The starting design is a nanobody directed at a Dcp1-like decapping family protein from Helotiales. All structures and binding outcomes here come from computation, not from experiment.

Target, possibly a single domain of the protein: MTPRKPRQRQNHPGPSQLHQVQASDYDTETPILGPAPPTRTNEELNLSVLRRYHPSIKKITSLAASATMYMFSLESKTWEKLPIEGTLFVCELLPSPTTGAEDHCIVVLNRKGLNNIIHDFSEMNNVEINGEYLYWTVEKSETVGGTPVAKAYGIYIHDDETGTRVANQSEILKNWKKTQATMLDVQTIESMVENHGSGEPQGPQSQIPTSQVEAQGGRRLSITDLFGAR

Starting design: EVQLVESGGGLVQPGGSLRLSCAASGFSFSFSILSWVRQAPGKGLEWIGEINLVGGTNYNPSLKSLVTISRDNSKNTLYLQMNSLRAEDTATYYCTADDIAVSIRGLDAEYWGQGTTVTVSS

Modelled complex:
């Protein structure tokens, strides 16, 4: 199918060189390395925007030009299409300054309003792909009736001829699994070093951290009452 | 293939306790609202309660003090703890799942187990 407008009606590039930095910037990657990847200038612009919302963003690992957000309402038991549609970025974060743990995030920069989606993979309790949709849950600290409130999200990543949907879904799931493995390693080290409060499950803290809790650290504990909360 | 398999039923004396299990496979257990329903002999279905994706529960008010629903996503298993059982609790107990990962397309995906029978009798 031939494009409907084979030539621009606008004969002058009025908006143009939007991302072209001034030559005074001396972008060494462009003149020295020959034909640079197309994302060098665009990536710098995208990163500057993303870091206004999430300063810890180190780099973009994948993107999709359009994604539509959904949220599952536990009250009505239905999916609601959010008024959030825009560019999806999957981003690597700088390591935690306190634990050294690496993380990633999803960002959807909304073209339809002021509210974006920004979720760190470490905040996601589960991630699944099912057909055209990728799903995750996020636990919030707010409570209703003393129970922590969590939300379920779905994202529809608009596909294209390059396989953008599957590429982004795979990148998200792959890196979420890495984040989960890292969090487990950090959690294991913390419980070996300090016992107090290390066993706080999601539910009520029913375990009593007494001196009879053996200092056997590591995951071989398998104490179901301690970790069976989730 | 979707499966929900209830177990743990049997004969129990009045005043006793029983824990039923529902083992699930073939669907998004973690992204499902899970429920227990029962049917006494010769009666219609009676809803017992449900547990949502994040562990929030809602119970039939007439049963709330007698039952506790829980889930273990790592084992794909739903549980029903029943206490202070009475003869009127004799029923076939079913687990159900509403798979919300399918419902985002506007399709209903409600799955039912085959049931486990509980008899409360002296």
């Amino acid at each position: 199918m031939t494009p409907r407008k084979p030539r621009q009606r606008q004969n002058h590039p009025g908006p143009s060189q939007l991302h072209q930095v001034q030559a005074s910037d001396y972008d060494t990657e462009t003149p020295i390395l020959g034909p640079a990847p197309p994302t060098r200038t665009n990536e710098e612009l995208n990163l500057s925007v993303l870091r206004r919302y999430h300063p810890s963003i180190k780099k973009i690992t994948s993107l999709a030009a359009s994604a539509t957000m959904y949220m599952f309402s536990l009250e009505s038991k239905t999916w609601e299409k959010l008024p959030i549609e825009g560019t999806l970025f999957v981003c690597e974060l700088l390591p935690s300054p306190t634990t050294g743990a690496e993380d990633h995030c999803i960002v959807v920069l909304n073209r339809k309003g002021l509210n974006n989606i920004i979720h760190d993979f470490s905040e996601m309790n589960n991630v699944e792909i099912n057909g055209e949709y990728l799903y995750w849950t996020v636990e919030k600290s707010e409570t209703v009736g003393g129970t922590p409130v969590a939300k379920a999200y779905g994202i529809y990543i608009h596909d294209d001829e390059t396989g953008t949907r599957v590429a982004n879904q795979s990148e998200i799931l792959k890196n979420w699994k890495k984040t989960q493995a890292t969090m487990l390693d950090v959690q294991t080290i913390e419980s070996m070093v300090e016992n107090h409060g290390s066993g706080e499950p999601q539910g009520p803290q029913s375990q009593i951290p007494t001196s009879q809790v053996e200092a056997q650290g590591g995951r071989r504990l398998s104490i179901t009452d301690l970790f069976g909360a989730r | 293939e979707v499966q929900l398999v209830e177990s743990g039923g049997g004969l129990v004396q009045p005043g006793g306790s029983l824990r039923l299990s529902c083992a699930a496979s073939g669907f998004s257990f973690s992204f499902s609202i899970l429920s227990w329903v029962r049917q006494a002999p010769g009666k219609g279905l009676e809803w017992i309660g449900e547990i949502n994706l994040v562990g929030g529960t809602n119970y039939n008010p007439s049963l709330k003090s007698l039952v506790t629903i829980s889930r273990d996503n790592s084992k794909n298993t739903l549980y029903l703890q029943m206490n202070s059982l009475r003869a009127e609790d004799t029923a076939t107990y079913y687990c159900t799942a509403d798979d919300i990962a399918v419902s985002i397309r506007g399709l209903d995906a409600e799955y039912w187990g085959q049931g486990t029978t509980v008899t409360v009798s002296s």

Residues are numbered sequentially along each chain, without an antibody numbering scheme. The nanobody sits mainly on the target's strands. In CDR1, F31 lies against target N126, E128 and Y135 to T137, while I33 meets target F72 and K77. In CDR2, E50 forms a salt bridge with that same K77. CDR3 lays I100, A101 and I104 over a largely aromatic surface and makes backbone hydrogen bonds to target W79 and Y135. This design is the first lead, and every edit is to the binder.

## Variant 1: position 28

The edit is S to H at position 28, where the serine hydrogen-bonds to target E128. Predicted affinity is lower, and the starting design stays the lead. The variant cannot be placed reliably on the target, so its contacts offer no explanation.

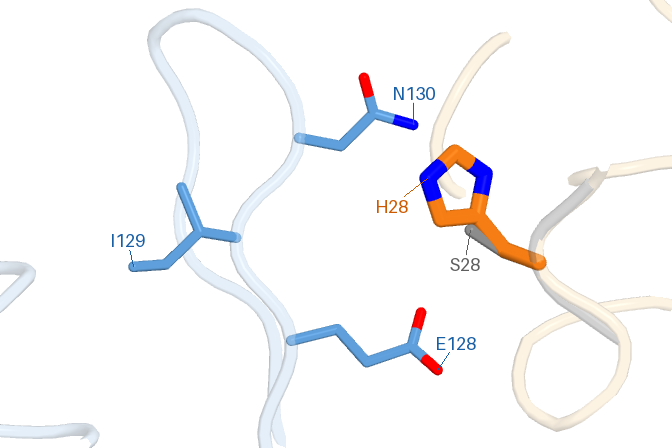
S to H at position 28, overlaid on the earlier pose near target E128, I129 and N130, with the old side chain gray, the new one orange and target residues blue. Here and below, any dashes link polar atoms that lie close in one sampled model; only those that persist from model to model count as bonds in the text.

## Variant 2: positions 30 and 54

S to E at position 30 comes with V to I at position 54. S30 grazes target N126 and E128, and V54 rests on target A150. This is a far poorer predicted binder, and both edits are dropped. No dependable pose emerges. Repulsion between the new glutamate and target E128 is plausible, but neither edit is tested alone.

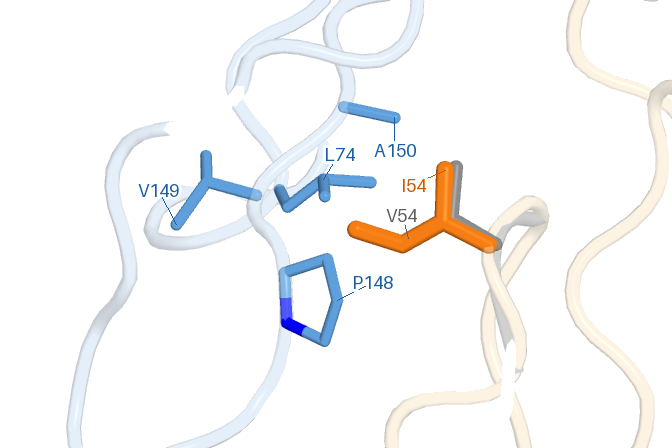
V to I at position 54, overlaid on the earlier pose near target L74, P148, V149 and A150.

## Variant 3: position 102

V to A at position 102 trims a CDR3 residue with no consistent target contact. Predicted affinity is essentially unchanged, and valine stays. The pose shifts, but alanine finds no regular partner either, suggesting that this side chain contributes little.

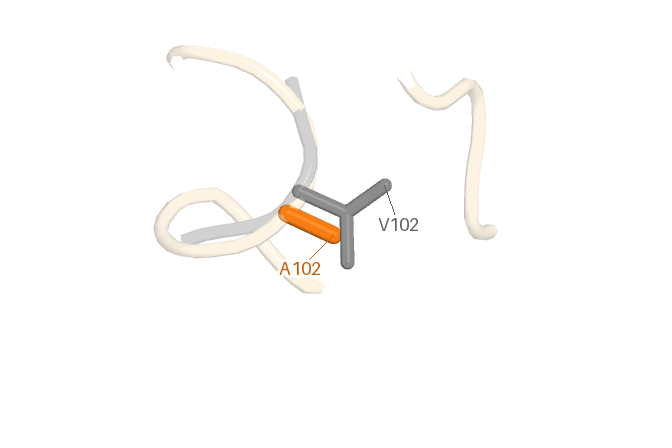
V to A at position 102, with the earlier binder overlaid on the new pose and no target residue near enough to draw.

## Variant 4: position 31

F to L at position 31 replaces the ring lying against target N126, E128, Y135, W136 and T137. Predicted binding holds about level, so the current lead keeps F31. Leucine reaches only E128 and Y135, but binder S28 and S30 gain hydrogen bonds to target N130 and E128, respectively, which may offset the lost packing.

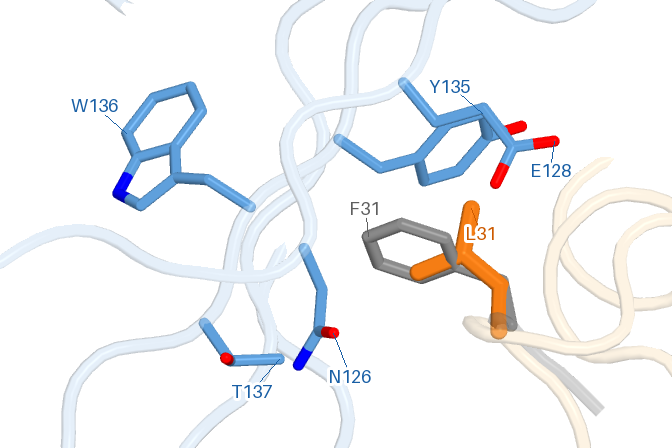
F to L at position 31, with target N126, E128, Y135, W136 and T137.

## Variant 5: positions 54 and 101

V to F at position 54 is paired with A to I at position 101. V54 touches target A150, while A101 sits against target N130 and Y135. Predicted affinity is higher, and both edits enter the current lead.

F54 spreads across target L74, T137, E139, A150, K151 and A152. I101 keeps alanine's contacts, including the backbone bond to Y135, and adds target E128. Fuller coverage of the surface probably helps, though the two contributions cannot be separated.

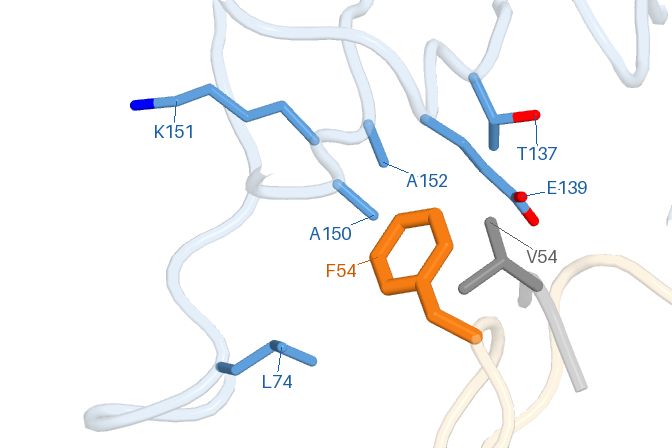
V to F at position 54, with target L74, T137, E139 and A150 to A152.

## Variant 6: position 101

I to T at position 101 changes the residue now touching target E128, N130 and Y135. The result is a better predicted binder and becomes the current lead. Threonine gives up the E128 contact, retains the others and hydrogen-bonds to N130, while binder S30 gains a hydrogen bond to target E128. A small hydroxyl-bearing side chain likely suits the N130 amide better than pure hydrocarbon does.

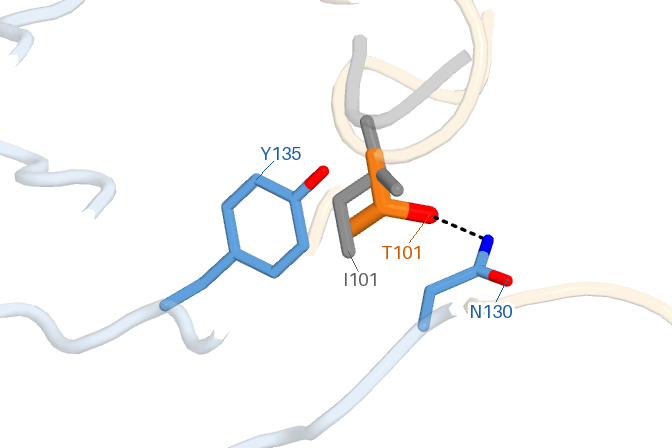
I to T at position 101, with the earlier binder overlaid on the new pose beside target N130 and Y135.

## Variant 7: positions 54 and 108

F to V at position 54 accompanies D to S at position 108. F54 covers the patch around target A150, whereas D108 has no lasting contact. Together the edits are predicted to weaken binding, and neither is kept.

Valine reaches only target T137 and A150, and S108 remains unengaged. Contacts elsewhere rearrange, with some hydrogen bonds gained and the one from binder S30 to target E128 lost. Removing the ring is the likelier cause, although it is not isolated.

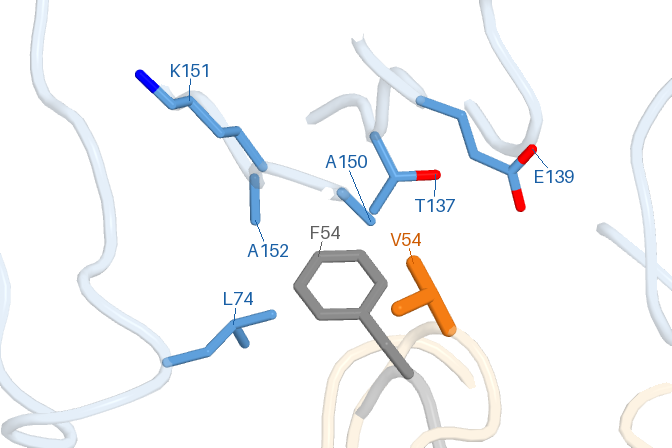
F to V at position 54, with target L74, T137, E139 and A150 to A152.

## Variant 8: position 108

D to E at position 108 lengthens an acidic side chain that lacks a regular target partner. Predicted affinity stays about the same, and aspartate is retained. Glutamate also makes no stable contact, consistent with a peripheral position.

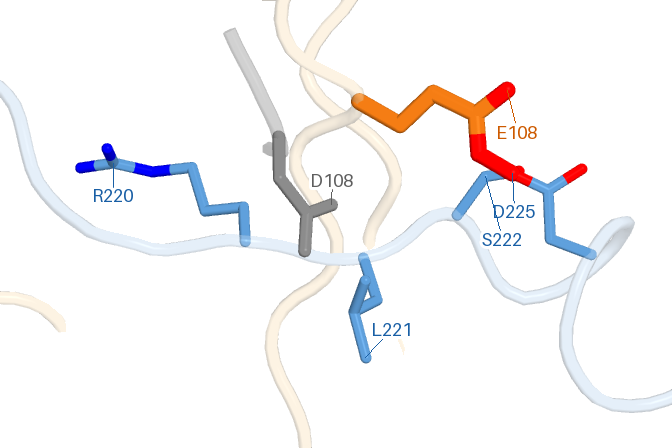
D to E at position 108, with the earlier binder overlaid on the new pose near target R220, L221, S222 and D225.

## Variant 9: positions 31 and 98

F to Y at position 31 is combined with D to W at position 98. F31 lies on the strands around target E128 and Y135, and D98 has no persistent contact. There is no appreciable change in predicted binding, and the current lead stands.

Y31 preserves the packing and hydrogen-bonds to the backbone of target N126 and W136, while W98 just brushes target K77. However, binder S30 loses its bonds to target N126 and E128, and F54 leaves target E139. The gains and losses may cancel.

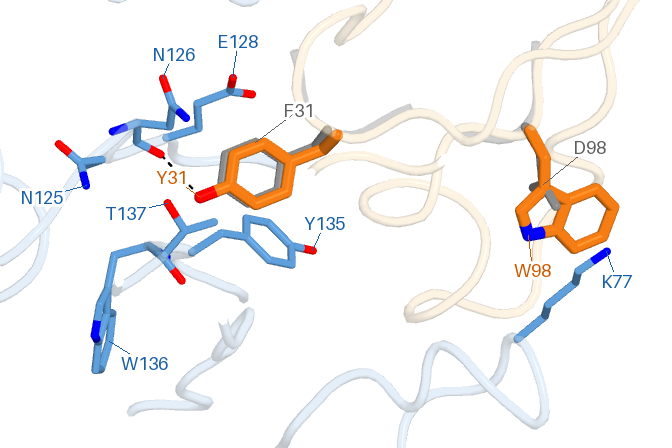
F to Y at position 31 and D to W at position 98, with target K77, N126, E128 and Y135 to T137.

## Variant 10: position 52

N to D at position 52 puts a charge on a residue resting against target L74. The variant is a comparable predicted binder and is not carried forward. Aspartate makes the same contact, so shape may matter more than charge here.

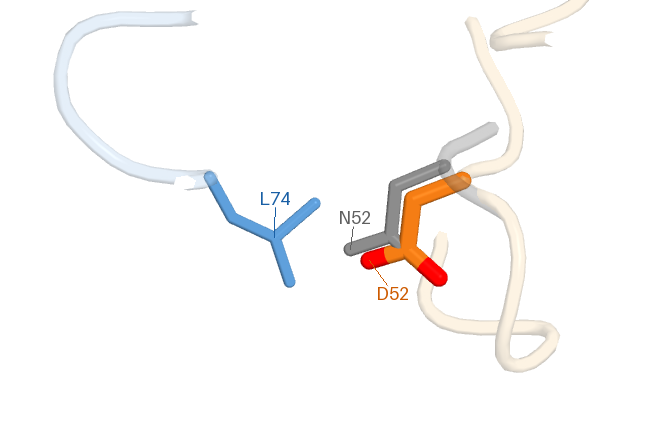
N to D at position 52, beside target L74.

## Variant 11: position 101

T to Y at position 101 replaces the threonine that hydrogen-bonds to target N130 and, through the backbone, Y135. Predicted affinity is far lower, and threonine stays. Tyrosine gains a hydrogen bond to target E128 but loses both of those bonds. Binder S30 also loses its bond to E128, and F54 its contact with target E139. The bulky ring probably keeps CDR3 from seating closely.

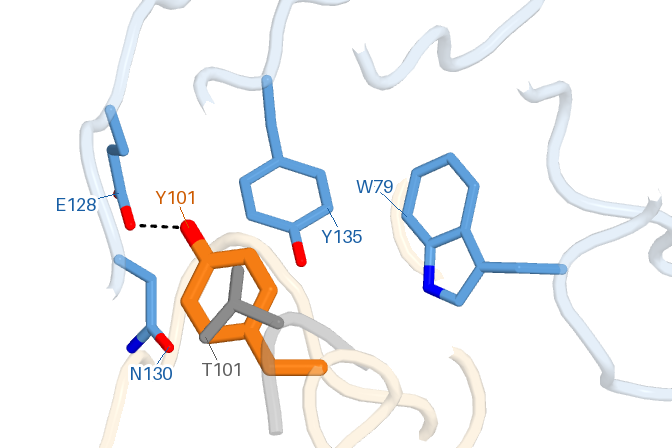
T to Y at position 101, with target W79, E128, N130 and Y135.

## Variant 12: position 104

I to L at position 104 moves the branch point of a side chain nestled among target Y70, W79, Y133 and Y135. The edit is predicted to strengthen binding and joins the current lead. Leucine touches the same residues, but the pose adjusts and binder R105 gains contact with target N130 and G131. Leucine's shape may fit the rings better and let its neighbor settle.

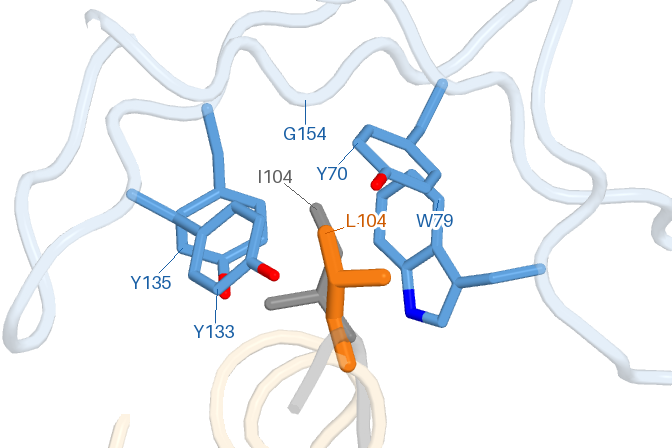
I to L at position 104, with the earlier binder overlaid on the new pose among target Y70, W79, Y133 and Y135.

## Variant 13: position 104

L to Y at position 104 brings a ring into that same aromatic cluster. This makes a poorer predicted binder, so leucine remains. The nanobody takes a different pose, with tyrosine touching target W79 and Y133 but missing Y70 and Y135. The site seems to have trouble accommodating a larger, more polar group.

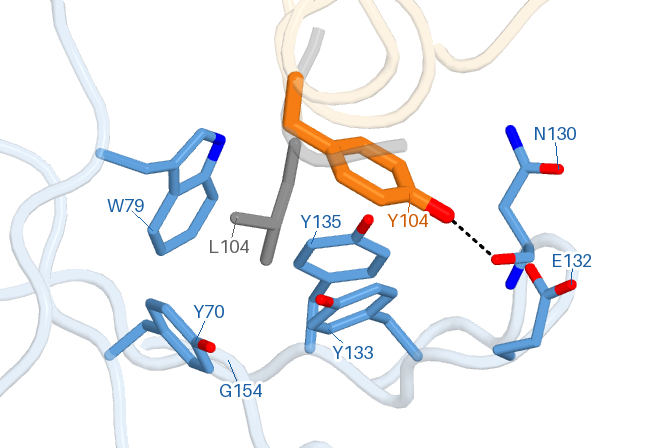
L to Y at position 104, with target Y70, W79, Y133 and Y135.

## Variant 14: position 101

T to V at position 101 swaps a hydroxyl for a methyl on the residue bonded to target N130 and Y135. Predicted affinity is lower, and the current lead keeps threonine. Valine preserves the packing and the backbone bond to Y135, but the hydrogen bonds to N130 disappear, as does that from binder S30 to target E128. Because the side chains are similar in size, the hydroxyl is the likely difference.

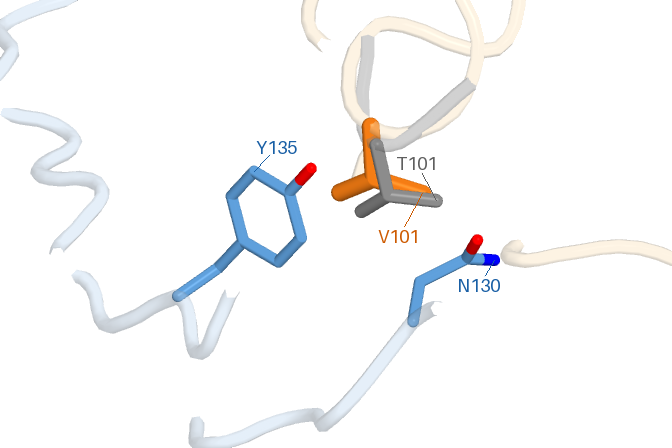
T to V at position 101, with target N130 and Y135.

## Variant 15: position 100

I to L at position 100 alters a residue that lies against target F72 and W79, with a backbone hydrogen bond to the latter. The edit is predicted to weaken binding and is set aside. The pose shifts, but leucine makes the same contacts, leaving the loss unexplained.

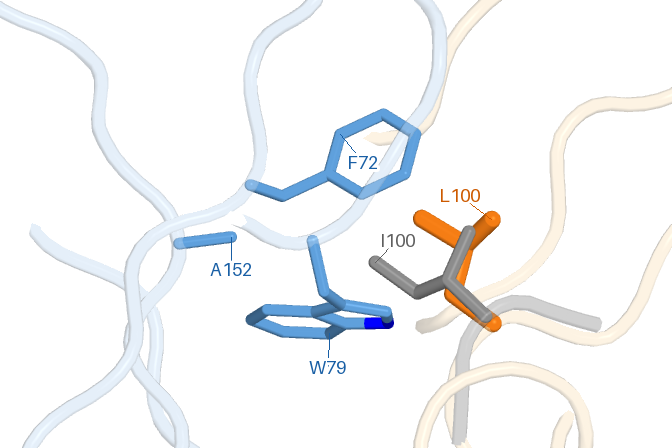
I to L at position 100, with target F72, W79 and A152.

## The resulting design

The best design is variant 12, a far better predicted binder than the start. It carries V to F at position 54, A to T at position 101 and I to L at position 104.

Final sequence: EVQLVESGGGLVQPGGSLRLSCAASGFSFSFSILSWVRQAPGKGLEWIGEINLFGGTNYNPSLKSLVTISRDNSKNTLYLQMNSLRAEDTATYYCTADDITVSLRGLDAEYWGQGTTVTVSS

Its interface is modelled with confidence. Binder R105 hydrogen-bonds to target N130 and forms a salt bridge with target E132, while binder E110, Y111 and W112 touch target I223, R220 and L226, respectively.

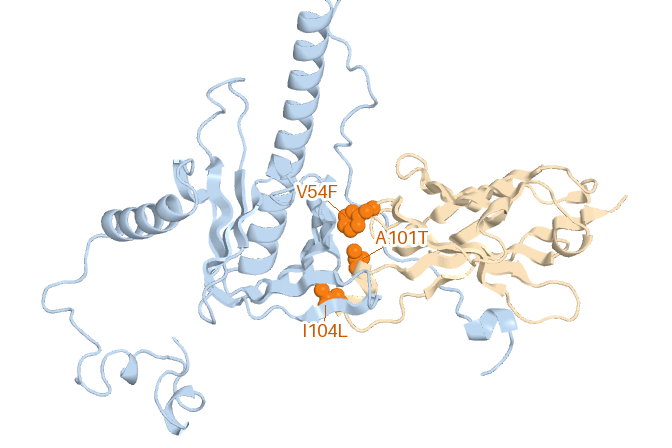
The final complex, with the target pale blue, the binder pale orange and side chains that differ from the start as orange spheres.

## What this target wants

The predictions favor a closely fitted CDR3: isoleucine at 100 against target F72 and W79, a small hydrogen-bonding threonine at 101 beside target N130, and leucine at 104 in the aromatic cluster. Isoleucine and leucine are not interchangeable, since the preference reverses between 100 and 104. In CDR2, a broad phenylalanine at 54 appears favored, although it is never edited alone.

Position 31 accepts phenylalanine or leucine, and apparently tyrosine, while conservative edits at 52, 102 and 108 change little. The predictions argue for keeping serine at 28 and, less certainly, at 30, both near target E128. They disfavor tyrosine at 101 or 104, a purely nonpolar side chain at 101, and glutamate at 30 combined with isoleucine at 54.